# Fitting a helical minibinder to an archaeal ArsR-family regulator

A binder at this site has to cover a largely helical surface on which hydrophobic side chains sit among lysines and carboxylates. The chemical problem is to bury the greasy parts without leaving the neighbouring charges stripped of water and short of partners. The target is an archaeal transcriptional regulator of the ArsR family, and the binder is a 71-residue miniprotein.

Target sequence, possibly a single domain: MLKQETDKLELKAKLFRGFGDMTRLSILESIIDEEKTVTDISQKVKQSQSNVSNHLSCLLECGLVKIRKDGKNRFYSIGDKRVVKLLKQGDDILSDIADGIYSCVNYKK

Starting binder: MSKVKEYVKEAAEKIKKEFDEAIEKGDKKAAREAQKEARNVFDELEDEDDLAAVFILMSEMLSKYFEMLRN

Backbone model:
């Protein structure tokens, strides 16, 4: 039982680490509205194709994106619509505490 | 491949206009109210295309709100 709870926590930590990078967040947000190739994502997030491809590999492993192969083209999309809901909840938290965050920074001058 | 329902598009555009006006005036209270309107719209949606459209609006609004707070 304790080992089963530890395994769940490790898997959960891996999932949330999938979100824990600015470039990965940008990639996720760039494909919310439609699937995109690495080239399209690279142009949208203004990162190199190799950097984007490396992040996409991690996102695939975590299950946050999925891939559809069409001939030579590989199209990436959000892996589950609940990923959009998670991103939204994070943004809601940030928007609710935004004044506190910036007030605290200014107060600590 | 816009499958976003018309009433969602109209709500999003109205909210965006209210928000952009608030940012131009530096009106934090009005900007927050527009953000809460978008949140309420999102929370009632189930369709993937509708959710995506409103999230993208909310994300853009949040970025602009942070810019206003930094100044």
């Amino acid at each position: 039982m304790l080992k089963q709870e530890t395994d769940k926590l490790e898997l959960k930590a891996k999932l949330f680490r999938g979100f824990g990078d600015m470039t990965r967040l940008s990639i996720l947000e760039s494909i919310i509205d439609e699937e995109k190739t690495v080239t399209d994502i690279s142009q949208k997030v203004k990162q190199s194709q190799s950097n984007v491809s490396n992040h996409l590999s991690c996102l695939l492993e975590c299950g946050l994106v999925k891939i559809r192969k069409d001939g030579k083209n590989r199209f990436y999309s959000i892996g589950d619509k609940r990923v959009v809901k998670l991103l939204k909840q994070g943004d809601d938290i940030l928007s609710d505490i935004a004044d506190g965050i910036y007030s605290c920074v200014n107060y600590k001058k | 491949m816009s499958k976003v329902k018309e009433y969602v598009k109209e709500a999003a555009e109205k909210i965006k206009k209210e928000f952009d006006e608030a940012i131009e005036k530096g009106d934090k209270k009005a900007a927050r109210e527009a953000q809460k309107e978008a949140r309420n719209v999102f929370d009632e949606l189930e369709d993937e295309d509708d959710l995506a459209a409103v999230f993208i609006l909310m994300s853009e609004m949040l970025s602009k709100y942070f810019e206003m707070l930094r100044n």

All structures here are models, and the binding effects estimated from them have not been tested by experiment. Each mutant is built on and compared with the reference, the best design so far, which is initially the starting binder.

## 1. D43F

D43, on binder helix 2, forms a salt bridge with target K88. Phenylalanine here is predicted to impair binding severely. The mutant cannot be placed reliably on the target, so its contacts are unknown, but trading the lysine's charge partner for a bulky ring is a likely cost.

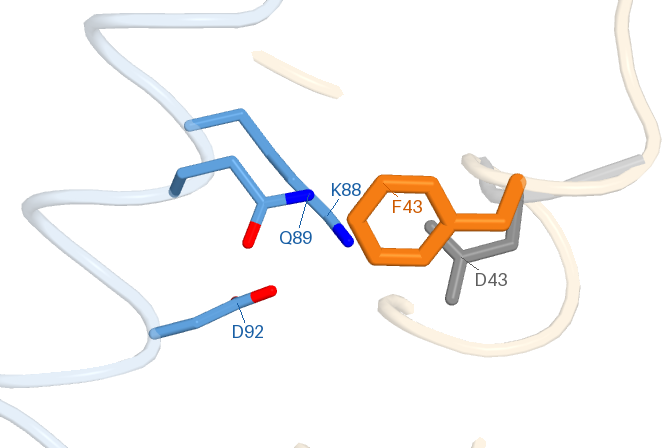
D43F, overlaid on the earlier design's pose, is shown with the old side chain in gray, the new one in orange and target K88, Q89 and D92 in blue. Here and below, any dashes link polar atoms that lie close in one sampled model; some don't hold up in repeat predictions, and the text doesn't count them.

## 2. M58E

M58, on binder helix 3, lies against target K88. With glutamate, the modelled interaction gets weaker, and no dependable pose emerges. An acid might seem a natural partner for lysine, but methionine probably suits its hydrocarbon stem, and a carboxylate could also be repelled by target D92.

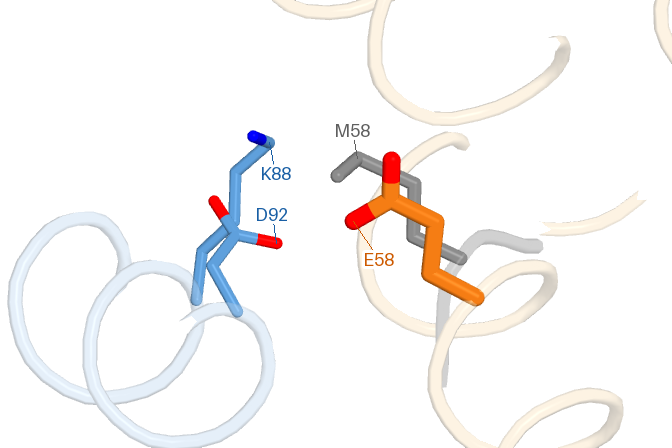
M58E is shown with target K88 and D92.

## 3. L62K

Binder L62, also on helix 3, rests against target D91 and S95. Lysine makes the modelled interaction much weaker and leaves the binding geometry uncertain. Despite the nearby aspartate, the position may be too enclosed to keep a charge hydrated.

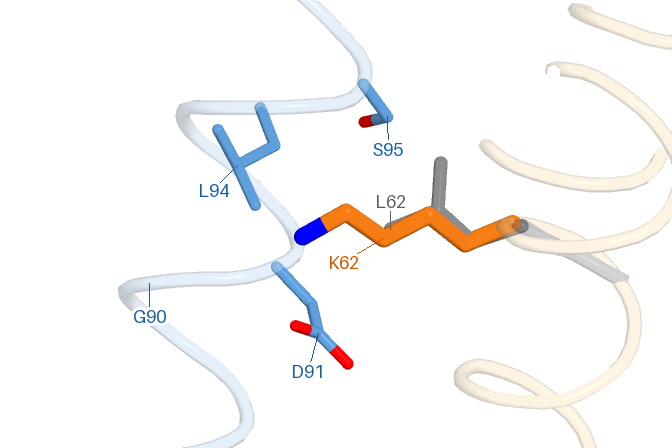
L62K, overlaid on the earlier design's pose, is shown with target G90, D91, L94 and S95.

## 4. F55R

F55, on binder helix 3, nestles among target E29, I32, V84, L87 and K88. Arginine is predicted to impair binding, and the model settles on no trustworthy arrangement. A flexible, charged side chain is probably a poor substitute for a ring in this largely hydrophobic pocket.

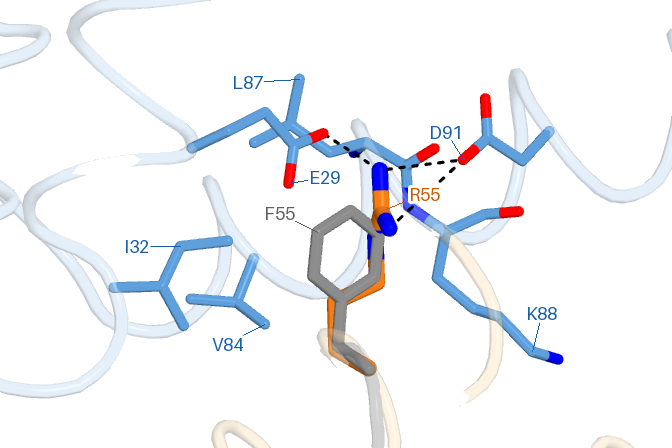
F55R is shown with target E29, I32, V84, L87, K88 and D91.

## 5. F55Y

Tyrosine adds a hydroxyl to the same binder ring, which touches target E29, I32, V84, L87 and K88. The modelled interaction gets stronger, and this mutant becomes the reference.

Y55 keeps the packing and adds hydrogen bonds to target E29 and D91. Elsewhere, binder E46 gains a salt bridge with target K85. Tyrosine appears to match both characters of the pocket, offering a ring to the hydrophobic residues and a polar tip to the acids.

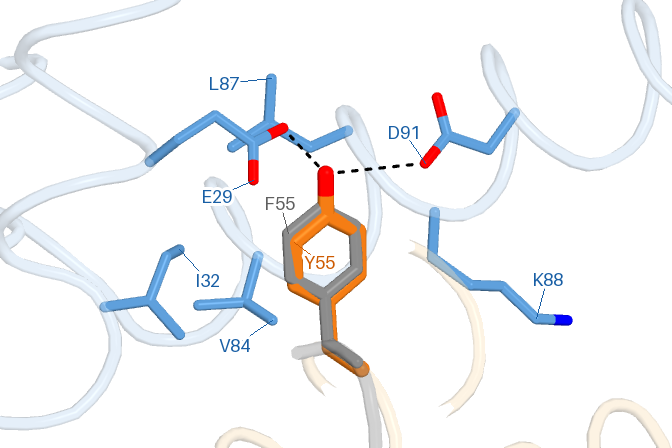
F55Y is shown with target E29, I32, V84, L87, K88 and D91.

## 6. R39S

R39, on binder helix 2, forms salt bridges with target D92 and D96 and a hydrogen bond to S95, while lying close to the positive charge of target K88. Serine is predicted to improve binding greatly, and F55Y/R39S becomes the reference.

S39 hydrogen-bonds to target K88 and D92, and binder Y55 now also leans against target D91. A small neutral hydroxyl can engage lysine and aspartate alike. Together with relief from charge repulsion, this plausibly outweighs the lost salt bridges.

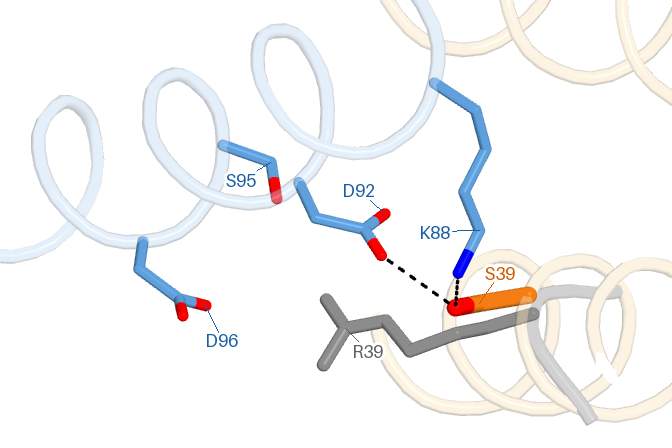
R39S is shown with target K88, D92, S95 and D96.

## 7. F66V

In the reference, F66 on binder helix 3 contacts target A98. The modelled interaction gets weaker with valine. V66 touches target Y102 instead, and binder L51 loses contact with target K81. The smaller side chain may cover this patch less well, and its β-branching is less favorable in a helix.

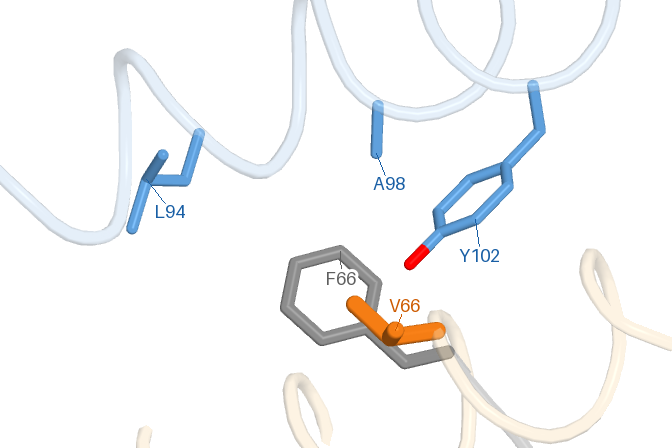
F66V is shown with target L94, A98 and Y102.

## 8. F42Y

F42, on binder helix 2, sits against target V84, K85 and K88. Adding a hydroxyl to this ring is predicted to impair binding sharply.

Y42 still touches the lysines but loses V84. Binder E46 also loses its salt bridges with target K81 and K85 and its backbone hydrogen bond to K81. Unlike at position 55, the hydroxyl finds no partner on the target, and it may push the ring and the nearby binder loop out of place.

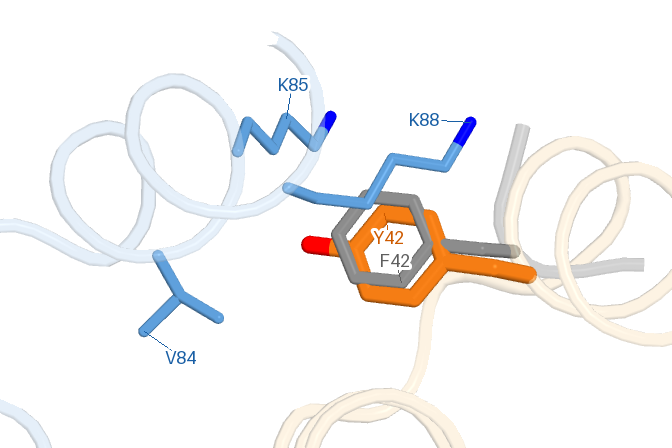
F42Y is shown with target V84, K85 and K88.

## 9. S39A

Alanine removes the hydroxyl through which binder S39 bonds to target K88 and D92. The modelled interaction becomes far weaker. A39 only grazes those residues, and binder Y55 loses its packing against target D91. Small size alone therefore seems insufficient to explain serine's advantage, and the hydrogen bonds probably matter.

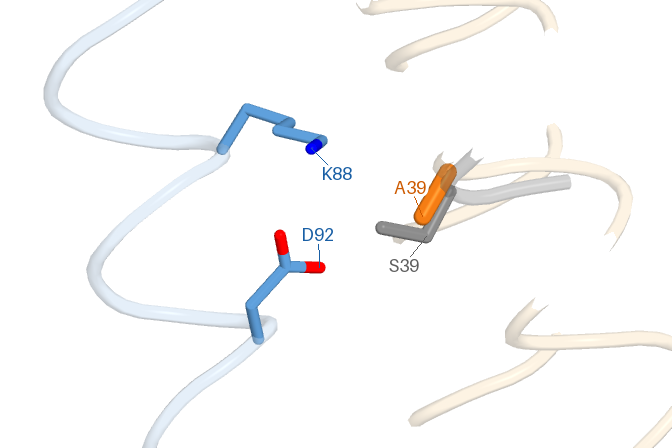
S39A is shown with target K88 and D92.

## 10. Y55H

Binder Y55 hydrogen-bonds to target E29 and D91 and fits against I32, V84, L87, K88 and D91. Histidine is predicted to impair binding. H55 retains the bond to E29 and the hydrophobic neighbours but no longer engages K88 or D91. The smaller ring appears too short to span the pocket.

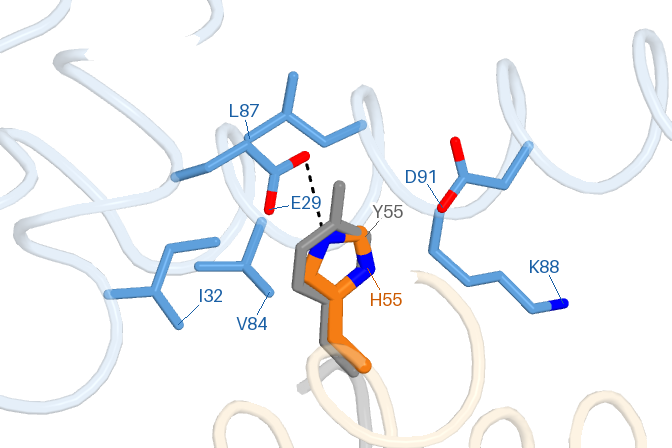
Y55H is shown with target E29, I32, V84, L87, K88 and D91.

## 11. L62H

Binder L62 now contacts target D91, L94 and S95. Substituting histidine weakens the modelled interaction. H62 merely brushes D91 and S95, while binder Y55 and I56 lose packing against target D91 and I32, respectively. A flat polar ring probably fills this space less snugly than leucine.

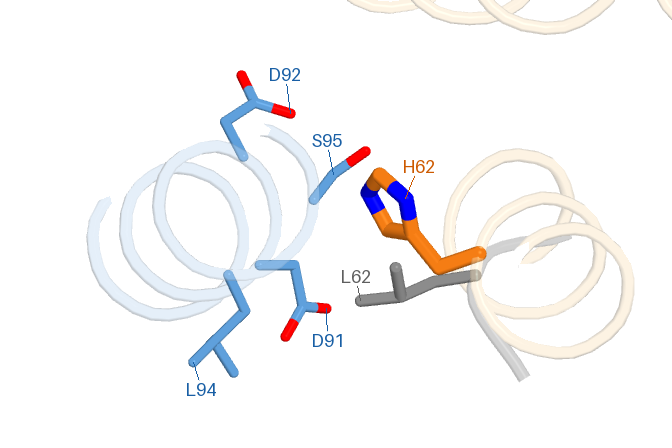
L62H is shown with target D91, D92, L94 and S95.

## 12. Y65M

Y65, on binder helix 3, has only glancing contact with target S95 and D99 in the reference. With methionine, the modelled interaction gets weaker. M65 holds no persistent contact with the target, although binder Y55 gains packing against target E29. Such marginal contacts do not readily explain the result.

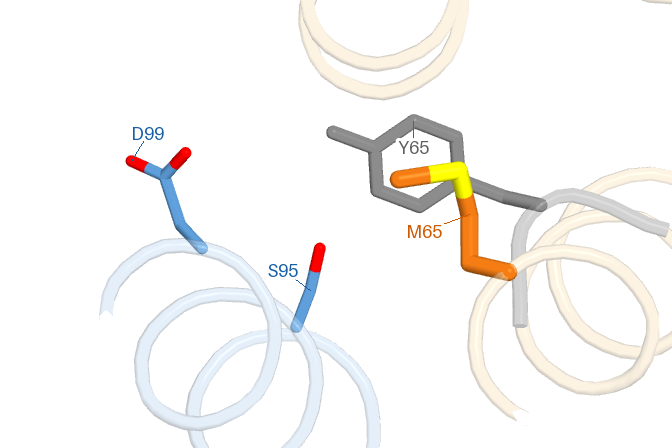
Y65M is shown with target S95 and D99.

## 13. Y65L

Leucine replaces the same binder tyrosine, which skims target S95 and D99. This mutation is also predicted to impair binding. L65 just reaches S95, binder R32 loses its packing there, and binder Y55 again gains packing against target E29. Tyrosine may suit this polar edge better than nonaromatic hydrophobic residues, or may support the binder's own fold; the contacts leave this open.

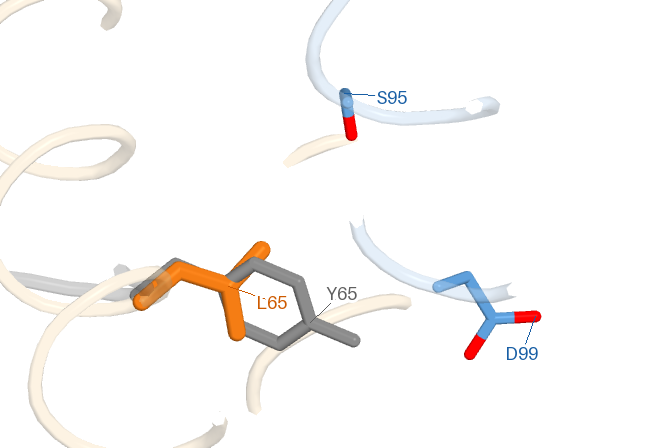
Y65L is shown with target S95 and D99.

## 14. Y55L

Binder Y55 links target E29 and D91 while filling the pocket lined by I32, V84, L87 and K88. Leucine makes the modelled interaction much weaker. L55 still touches the lining but forms no hydrogen bonds to the acids, and binder E46 and L51 lose their contacts with target K85. Hydrophobic packing appears to supply only part of what this pocket needs.

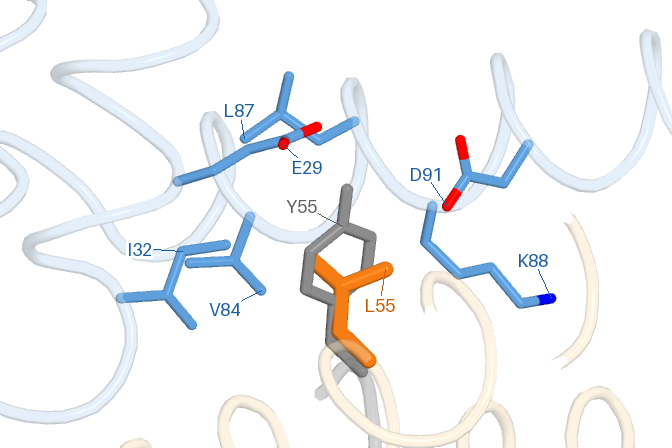
Y55L is shown with target E29, I32, V84, L87, K88 and D91.

## 15. L62F

Phenylalanine brings a larger hydrophobic group to binder position 62, where leucine meets target D91, L94 and S95. The mutation is predicted to impair binding.

F62 keeps D91 and L94 but loses S95. Binder Y55 shifts its packing from target D91 to E29, and binder K28 picks up target Y102. Taken with the lysine and histidine mutants, this suggests that leucine's shape matters as well as its hydrophobicity.

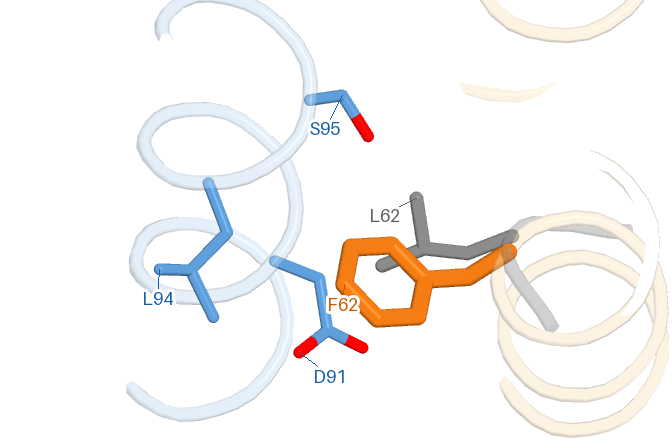
L62F is shown with target D91, L94 and S95.

## 16. F42E

Glutamate replaces the binder ring lying against target V84, K85 and K88. The modelled interaction gets far weaker, and the mutant has no reliable docked position. As with F42Y, added polarity fares poorly, probably because the surface offered here consists of valine and the hydrocarbon stems of the lysines.

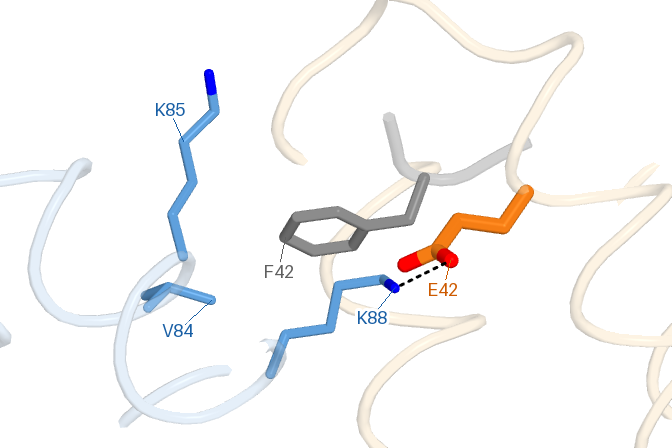
F42E is shown with target V84, K85 and K88.

## 17. L69Q

L69, near the end of binder helix 3, covers target A98 and Y102. Glutamine is predicted to impair binding. Q69 stays against Y102 and makes a hydrogen bond to it involving the backbone, but loses A98. The new bond apparently does not repay the lost hydrophobic contact.

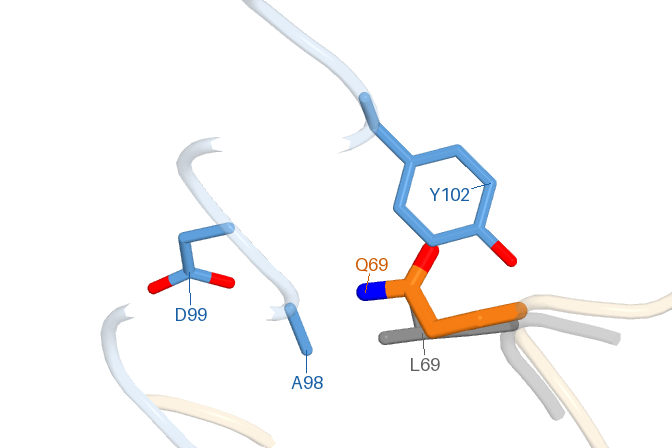
L69Q is shown with target A98, D99 and Y102.

## 18. Q35E

Q35, on binder helix 2, makes only faint contact with target S95. Glutamate weakens the modelled interaction.

E35 brings negative charge near target D92, and binder D43 now lies close to that aspartate too. Binder Y55, L62 and L69 lose packing against target D91, S95 and A98, respectively, while binder R32 and Y55 gain it against target D99 and E29. Repulsion may be shifting the binder across the surface.

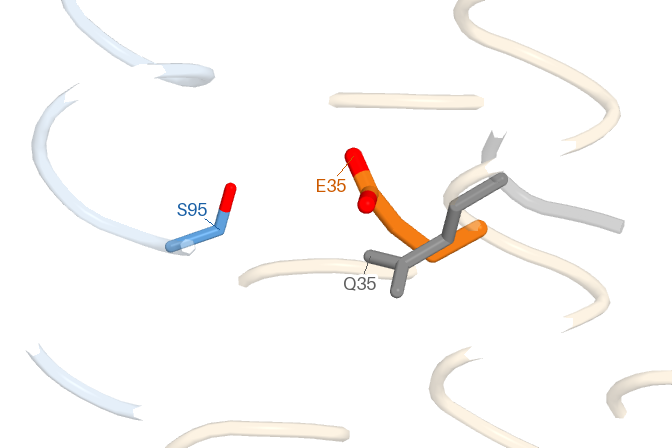
Q35E is shown with target S95.

## What this target wants from a binder

The best design is F55Y/R39S. It has a confidently modelled interface and is predicted to bind far more strongly than the starting binder.

Final binder: MSKVKEYVKEAAEKIKKEFDEAIEKGDKKAAREAQKEASNVFDELEDEDDLAAVYILMSEMLSKYFEMLRN

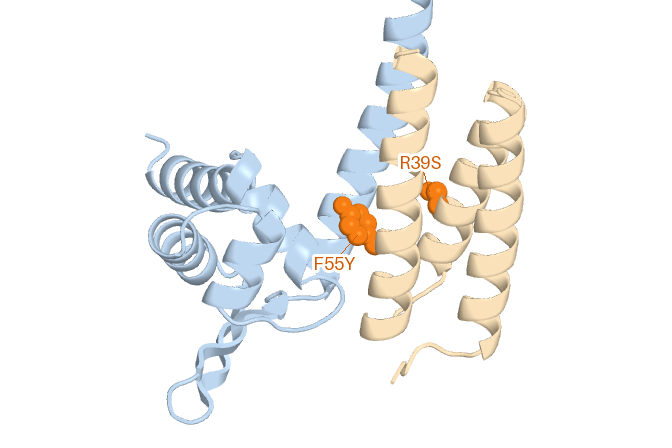
The final complex is shown with the target in pale blue, the binder in pale orange and the side chains changed by F55Y/R39S as orange spheres.

The predictions favor tyrosine at binder position 55, where a ring fills the pocket of target I32, V84, L87 and K88 and a hydroxyl reaches E29 and D91. At binder position 39 they favor serine, small and able to hydrogen-bond to both target K88 and D92.

Around these, the models prefer nonpolar binder side chains: F42 against target V84 and the lysine stems, M58 along K88, L62 against D91, L94 and S95, and F66 and L69 over the A98 and Y102 patch. Binder Y65 is also preferred, for less clear reasons. Binder D43 pairs with target K88 and appears worth keeping. Salt bridges from binder R32 to target D96 and from binder E46 to target K81 and K85 flank the interface, though neither position is tested by mutation.

The predictions argue against putting charges at binder packing positions 42, 55, 58 and 62, even when an opposite charge is nearby. They also disfavor a hydroxyl on the ring at 42, arginine at 39 beside target K88, and an acid at 35 near target D92.